Reshaping an antibody interface against HPr

A methionine on a helix of the bacterial phosphocarrier protein HPr sits beside a leucine, forming an oily patch with lysine and arginine side chains nearby. Here an antibody Fv is modelled against that site and altered round by round. Every structure is a prediction, and every verdict on binding comes from scoring the modelled interface, not from an experiment.

Target: MKKFEYVIKEPVGIHARPASLLVKEASKFKSNIIIFRDEENANVKRLMSLMALGIKCSETVKFEVEGEDEEIAAEQMEKFCQLNL

Starting antibody: VH: EVQLLESGGGLVQPGGSLRLSCAASGFTLSSYLMAWVRQAPGKGLEWVSLLIANRDIAYYADSVKGRFTISRDNSKNTLFLQMNRLRVEDTAVYFCVRYDVSNEDLSELWGRGTLVTVSS VL: DIQMTQSPSTLSASVGDRVTMTCRASQTVDILVAWYQQKPGKAPKLLIYQASDLASGIPSRFSGSGSGTEFTLTISSLQPDDVATYYCQQYDPPSTFGLGTKVEIK

In silico complex, binder last:
């Protein structure tokens, strides 16, 4: 299992468009990818579950990535966050 | 019983305003994703608005952005759609929808709809 | 906005037939597609979400497939209760629906 944290810089947070982009990126990988906001979590590959977290700018999120491609998936997901969130 | 009941539809002139209500019973509205979807008579479905109720984050279709406002009143367990500067093309049955994403299965609860007619 | 083109607009088949309808997106929506059934005077009912996931309580004769821009809803053995209009929806915001496929029994 690989884990990383990220502080959201996107001014509107993870709203519909940023959320759909995050889902598309996560869907490239076979690993199970879970995002956490405090004690609440969602499967990043499920758009409606991700949107339900209502993640806002300046909030810290945690990712847990587990699967056969977890190392590359975690690396690419963290890079995606840095470039887009 | 878990249900959604829309009200507040009616006949209104172009340029007028109308406020739709969606009363939720059997569950706490603020714990869910809530939406409005409309259907013009004899036509297909059109998504209108979505509210992430626990964070007060709202989204709108381009066709209604700036004219419609989705909101809620937790004390009344009720979702609202404020519709301003109404146009003839806003004529439709408006459905209130709850999205439940718990247990990794998506389920939806739909109301029966309320008719809005915009006509001179 | 992403256009969803449904075909055919009307489909007529016999009880027991395998029925297939399609939906094409004007640009990729990956697997962010849902299918709905609507009977006259009723609210729509979710059948399929995430292109292929069967919604709770929906009979297994319904199935969905596709990714990217082309999506298919299949009814493996048409029943009288399946007479309805079927809509596809892409939910990569802003969400849009297809115009529907009306299914009839001949």
């Amino acid at each position: 299992m690989k884990k990383f944290e990220y502080v959201i810089k996107e001014p509107v947070g993870i709203h519909a468009r940023p959320a759909s982009l995050l889902v598309k990126e996560a869907s490239k990988f076979k690993s199970n990818i879970i995002i956490f906001r405090d004690e609440e979590n969602a499967n990043v590959k499920r758009l409606m579950s991700l949107m339900a977290l209502g993640i806002k700018c300046s909030e810290t999120v945690k990712f847990e990535v587990e699967g056969e491609d977890e190392e590359i998936a975690a690396e690419q997901m963290e890079k995606f966050c840095q470039l887009n969130l | 019983e878990v249900q959604l009941l829309e009200s507040g539809g009616g006949l209104v002139q172009p340029g007028g305003s109308l406020r739709l209500s969606c009363a939720a019973s059997g569950f706490t509205l603020s714990s869910y994703l809530m939406a409005w979807v409309r259907q013009a008579p004899g036509k297909g479905l059109e998504w209108v608005s979505l509210l992430i109720a626990n964070r007060d984050i709202a989204y709108y279709a381009d066709s209604v952005k700036g004219r419609f406002t989705i909101s809620r009143d937790n004390s009344k367990n009720t979702l609202f759609l404020q519709m301003n500067r109404l146009r003839v093309e806003d004529t439709a049955v408006y459905f209130c929808v709850r999205y439940d994403v718990s247990n990794e299965d998506l389920s939806e609860l739909w109301g029966r709809g309320t008719l809005v007619t915009v006509s001179s | 906005d992403i256009q969803m083109t449904q075909s055919p607009s009307t489909l007529s088949a016999s009880v027991g037939d395998r029925v297939t309808m399609t939906c094409r997106a004007s640009q990729t929506v990956d697997i962010l597609v849902a299918w709905y059934q609507q009977k006259p005077g009723k609210a729509p009912k979710l059948l399929i979400y995430q292109a292929s996931d069967l919604a709770s309580g929906i009979p297994s004769r319904f199935s969905g497939s596709g990714s990217g821009t082309e999506f298919t809803l299949t009814i493996s053995s048409l029943q009288p209760d399946d007479v309805a209009t079927y809509y596809c929806q892409q939910y990569d915001p802003p969400s849009t629906f297809g115009l529907g496929t009306k299914v009839e029994i001949k």

Numbering runs sequentially along each chain, without an antibody numbering scheme. Each round modifies the current lead, the best design so far, and is judged against it.

In round 1, light-chain Asp53→Gly scores about level with the starting antibody and is not kept. The salt bridge to target Arg46 disappears, while the backbone of heavy-chain Glu104 gains a hydrogen bond to that arginine, perhaps compensating.

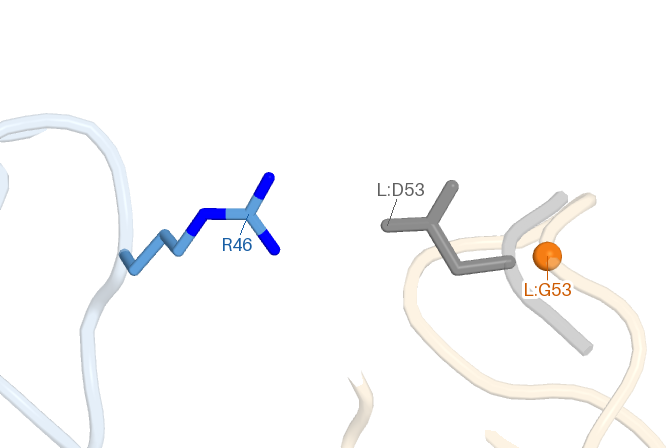
Light-chain Asp53→Gly beside target Arg46, with the old side chain in gray, the new residue in orange and the target in blue. These views use one predicted model apiece and draw its polar contacts as dashes; a bond that most other predictions lack is treated as absent in the text.

Round 2 tries light-chain Asp92→Leu, a predicted gain that becomes the current lead. Aspartate hydrogen-bonds to target Ser20 and forms a salt bridge with Lys24, whereas leucine rests against target Ala16 and Ser20. Nonpolar packing may be worth more here than a charge that must shed water to find its partner.

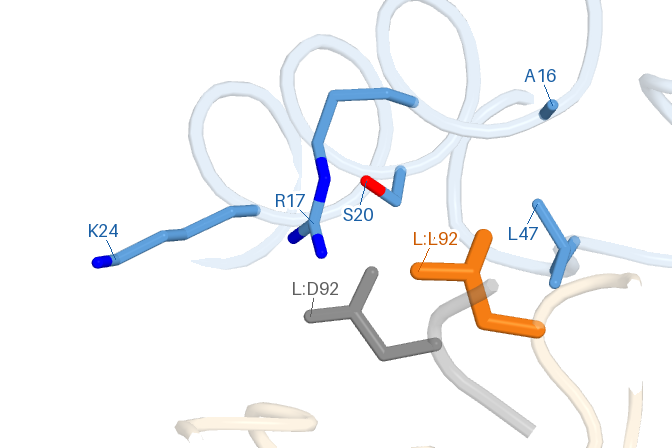
Light-chain Asp92→Leu near target Ala16, Ser20 and Lys24.

In round 3, light-chain Leu32→Phe comes out ahead in the prediction and is kept. Leucine meets only target Leu47, but phenylalanine also reaches Ser20 and Val23. The broad ring probably covers this helical surface better, although contacts elsewhere shift too.

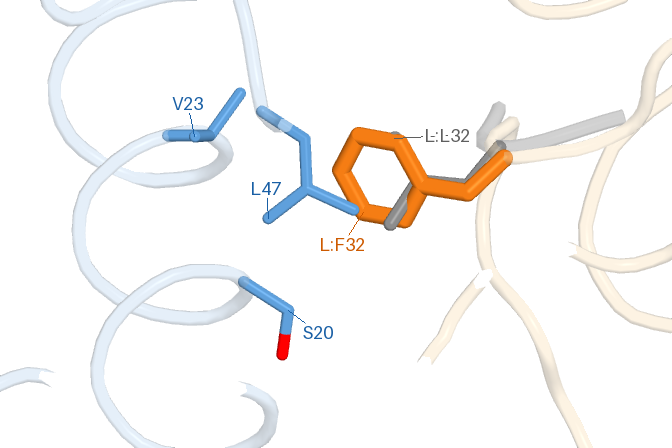
Light-chain Leu32→Phe with target Ser20, Val23 and Leu47.

Round 4, heavy-chain Ile52→Val, leaves the score essentially unchanged, so isoleucine stays. The shorter valine still touches target Ala52 but lets go of Gly54, a contact that seems to matter little.

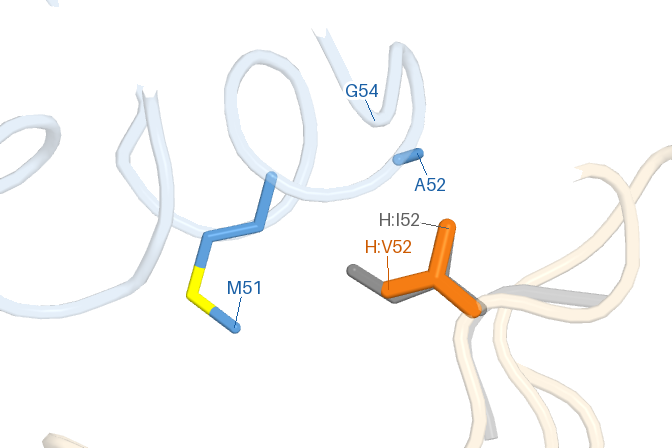
Heavy-chain Ile52→Val with target Met51, Ala52 and Gly54.

Round 5 tries heavy-chain Leu33→Phe, a large predicted loss that is discarded. Leucine lies against target Met48 and Ala52, and phenylalanine adds Met51. Meanwhile, heavy-chain Arg55 trades its hydrogen bonds to target Gly54 and Lys56 for other partners. The bulky ring may disturb the surrounding fit despite touching more.

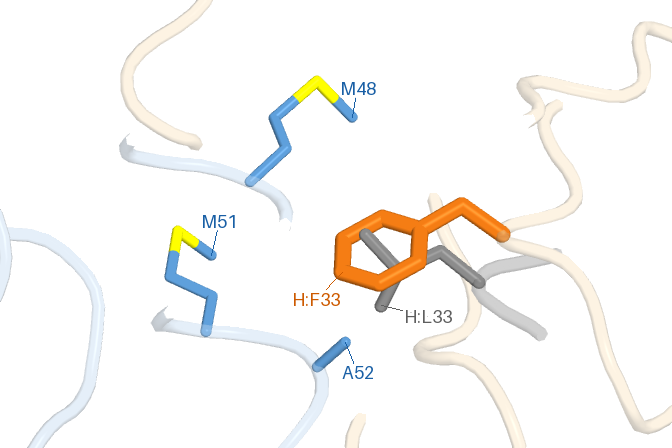
Heavy-chain Leu33→Phe with target Met48, Met51 and Ala52.

In round 6, heavy-chain Asn54→Arg roughly ties with the current lead and is set aside. A hydrogen bond to target Glu40 becomes a salt bridge with added packing. Hydrogen bonds to target Lys56 and Asn43 vanish elsewhere, possibly cancelling any benefit.

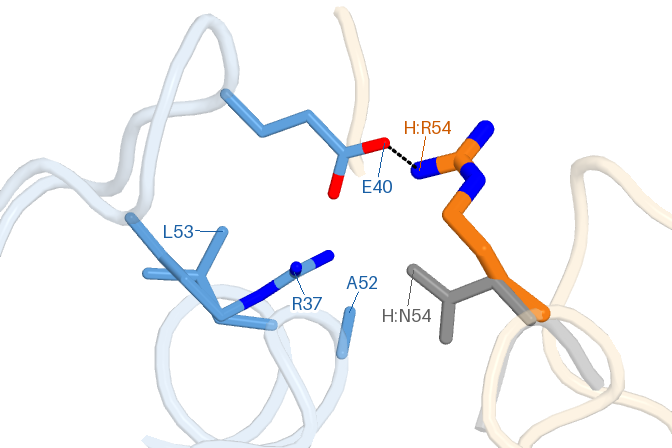
Heavy-chain Asn54→Arg near target Arg37 and Glu40.

Round 7 pairs heavy-chain Ile52→Val with Val101→Thr; predicted binding is about the same, and neither is kept. Valine again gives up target Gly54. Threonine, similar in shape to the valine it replaces, preserves the packing against target Met48 and Ser49 and the hydrogen bond from its own backbone to that serine.

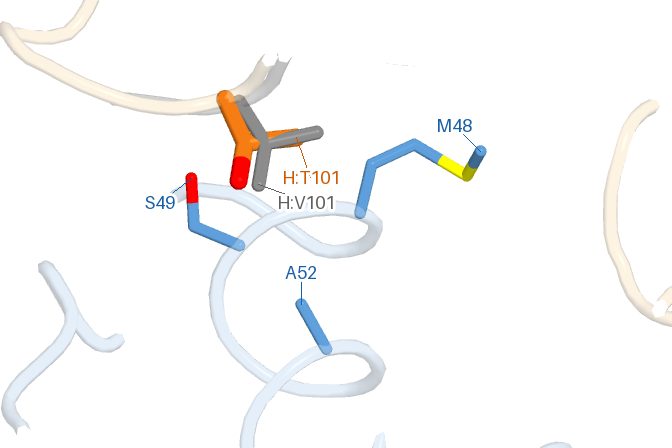
Heavy-chain Val101→Thr with target Met48, Ser49 and Ala52.

Round 8 combines heavy-chain Ala53→Pro, Arg55→Leu and Val101→Thr, and scores above the current lead, so all three carry forward. Proline touches target Ala52, where alanine has no lasting contact. Arginine has hydrogen bonds and a salt bridge to target Glu59, but sits near the positive Arg37 and Lys56. Leucine instead nestles against target His15, Gly54, Ile55 and Lys56. Threonine retains the packing at its position, though not the backbone hydrogen bond. A less charged, better fitting loop is a plausible explanation, but this round cannot apportion credit.

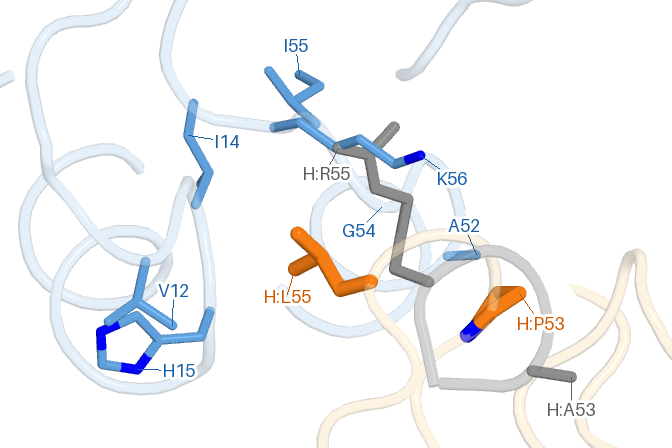
Heavy-chain Arg55→Leu and Ala53→Pro near target His15, Ala52, Gly54, Ile55 and Lys56, with the old binder laid onto the new pose.

In round 9, heavy-chain Asn54→Arg with Thr101→Val makes no clear difference to the score, and the current lead stands. Asparagine touches target Gly54 and bonds to the Leu53 backbone. Arginine bonds to the target's Gly54 backbone and pairs with Glu59, but approaches Arg37 and Lys56, so attraction and repulsion may balance. Valine, like threonine, contacts target Met48 and Ser49.

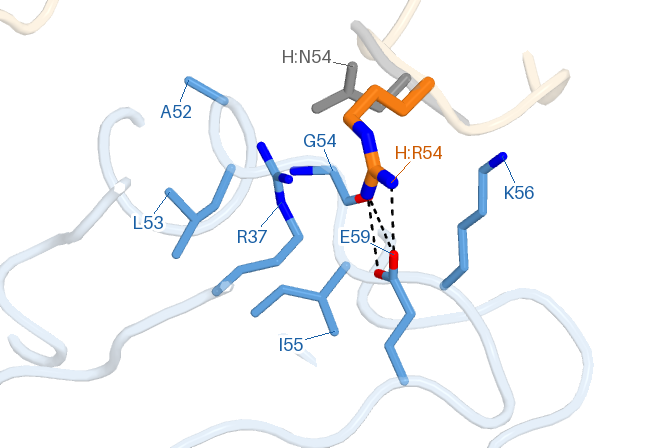
Heavy-chain Asn54→Arg among target Arg37, Gly54, Lys56 and Glu59.

Round 10 introduces heavy-chain Tyr99→His and Glu104→Asp; predicted binding is stronger, and both join the current lead. Histidine lies against target Met48 as tyrosine does. Glutamate only grazes the target, whereas the shorter aspartate hydrogen-bonds to target Asn43 and forms a salt bridge with Arg46. That suggests a better placed charge, though neither substitution is tested alone.

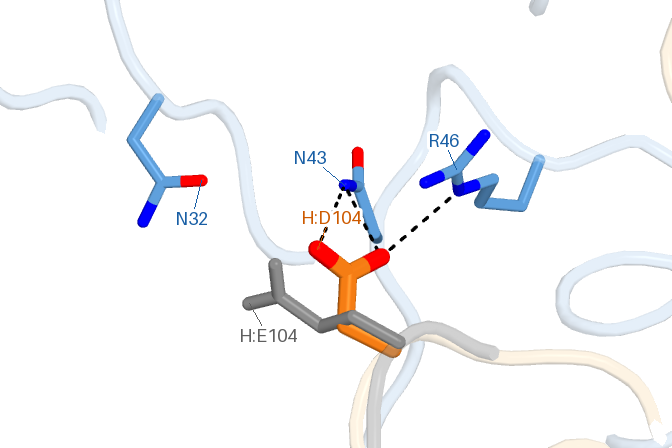
Heavy-chain Glu104→Asp with target Asn32, Asn43 and Arg46.

In round 11, heavy-chain Leu55→Arg with Asp104→Glu scores far below the current lead and is dropped. Arginine regains target Glu59 but abandons His15 and Ile55 and again lies near positive charges. Glutamate loses aspartate's bonds to target Asn43 and Arg46. Either change could contribute.

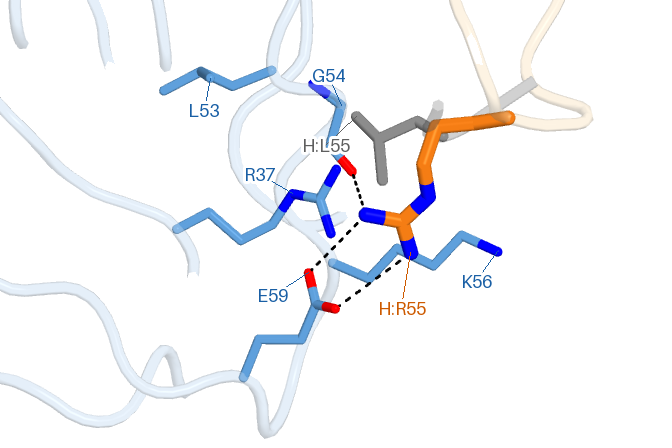
Heavy-chain Leu55→Arg near target Arg37, Lys56 and Glu59, with the old binder laid onto the new pose.

Round 12 makes heavy-chain Leu55→Arg alone, which is inferior by the score, so leucine stays. Packing against target His15 and Ile55 is lost again, and heavy-chain Leu33 parts from target Met51. The salt bridge apparently cannot repay the lost packing and the nearby like charges. The drop is smaller than in round 11, implying that aspartate also suits heavy-chain position 104 better than glutamate.

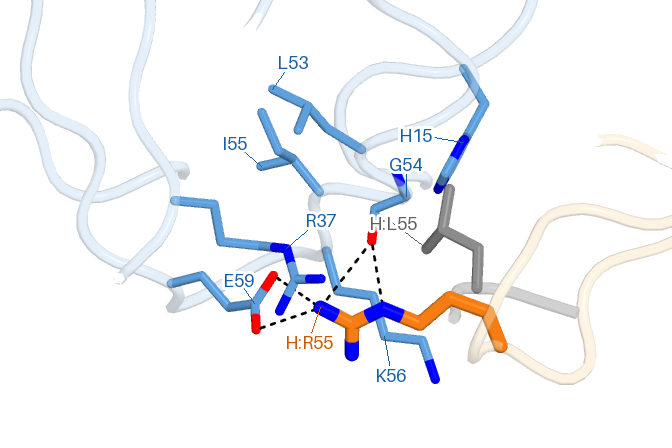
Heavy-chain Leu55→Arg among target His15, Arg37, Ile55, Lys56 and Glu59.

Round 13 combines heavy-chain Leu55→Val and Tyr59→Met with light-chain Tyr91→Glu, comes out behind in the prediction, and is not kept. Valine falls short of target His15 and Ile55. Methionine makes no stable contact, forfeiting tyrosine's hydrogen bonds to target His15 and the Ala16 backbone. Glutamate loses target Leu47 and puts a charge beside Met48. The cost of each cannot be separated.

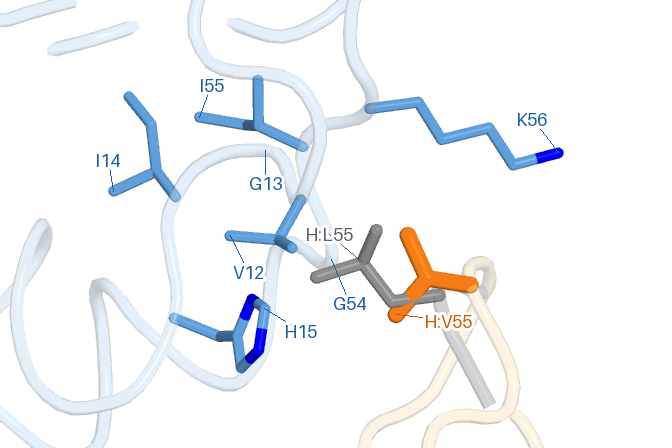
Heavy-chain Leu55→Val near target His15, Gly54, Ile55 and Lys56.

In round 14, heavy-chain Leu33→Arg and Asp104→Glu with light-chain Asp53→Tyr give a large predicted loss and are discarded. The variant cannot be placed reliably on HPr, so its contacts are unknown. In the current lead, the leucine meets target Met48, Met51 and Ala52, and both aspartates pair with target Arg46. Putting a charge on that oily patch while altering both pairings is a possible cause.

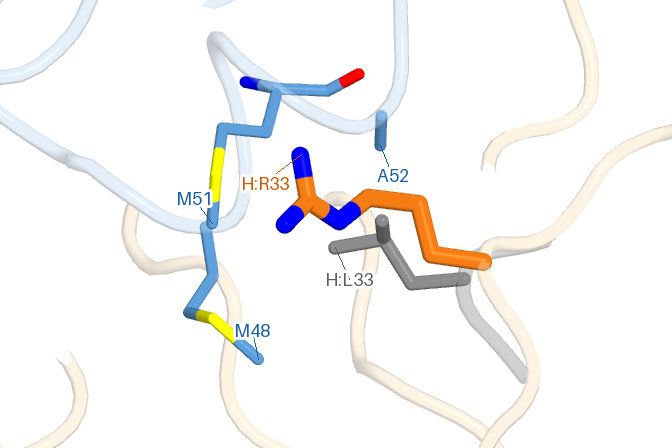
Heavy-chain Leu33→Arg with target Met48, Met51 and Ala52, the variant laid onto the earlier design's pose.

Round 15 tests heavy-chain Leu55→Thr and Thr101→Val with light-chain Tyr91→Ile; predicted binding is weaker, and the current lead remains. Threonine misses target His15 and Ile55, valine moves from target Met48 and Ser49 to Ala52, and isoleucine retains target Leu47 and Met48. This fits a preference for leucine's reach at heavy-chain position 55 without isolating it.

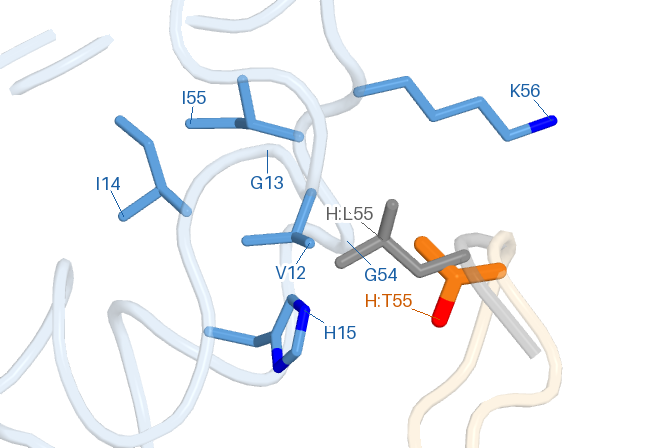
Heavy-chain Leu55→Thr near target His15, Gly54, Ile55 and Lys56.

In round 16, heavy-chain Pro53→Ala scores below the current lead, so proline stays. Its contact with target Ala52 disappears, and heavy-chain Ile52 and Leu55 lose target His15 and Ile55, respectively. Proline restricts backbone motion, so it may help by positioning its neighbours as well as by touching the target.

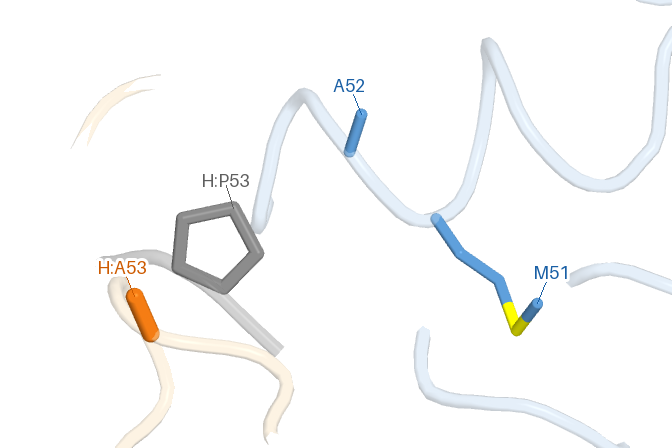
Heavy-chain Pro53→Ala with target Met51 and Ala52.

The best design overall is the one from round 10, which scores far above the start. It carries heavy-chain Ala53→Pro, Arg55→Leu, Tyr99→His, Val101→Thr and Glu104→Asp, plus light-chain Leu32→Phe and Asp92→Leu.

Final antibody: VH: EVQLLESGGGLVQPGGSLRLSCAASGFTLSSYLMAWVRQAPGKGLEWVSLLIPNLDIAYYADSVKGRFTISRDNSKNTLFLQMNRLRVEDTAVYFCVRHDTSNDDLSELWGRGTLVTVSS VL: DIQMTQSPSTLSASVGDRVTMTCRASQTVDIFVAWYQQKPGKAPKLLIYQASDLASGIPSRFSGSGSGTEFTLTISSLQPDDVATYYCQQYLPPSTFGLGTKVEIK

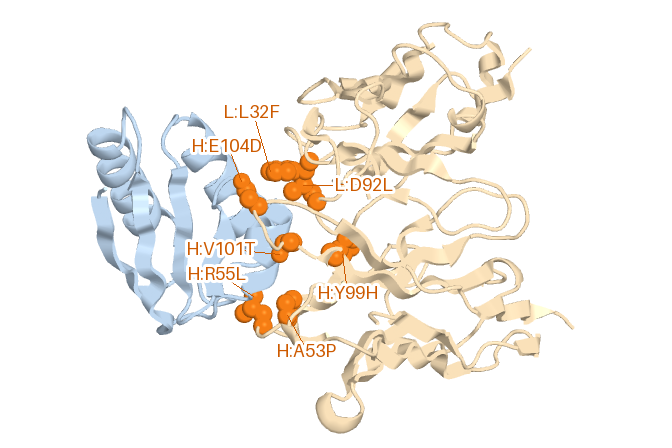
The whole final complex, with the target in pale blue, the antibody in pale orange and side chains that differ from the start as orange spheres.

The predictions favor a well-fitted nonpolar cover over target Leu47, Met48, Met51 and Ala52, with leucine at heavy-chain 33 and phenylalanine at light-chain 32. Light-chain Tyr91 and heavy-chain His99 and Thr101 share that surface, though none is tested alone. Leucine is preferred to aspartate at light-chain 92, even though it has no steady contact in the final model.

Along the target's adjoining loops, the predictions favor heavy-chain Leu55 reaching target His15 and Ile55, supported by heavy-chain Pro53, while heavy-chain Tyr59 supplies hydrogen bonds. A short acidic side chain at heavy-chain 104 suits target Asn43 and Arg46. The clearest choices to avoid are all in the heavy chain: phenylalanine at 33, alanine at 53, arginine at 55 and glutamate at 104. Evidence from combined substitutions also cautions against shortening heavy-chain Leu55 or placing charges against the methionine patch.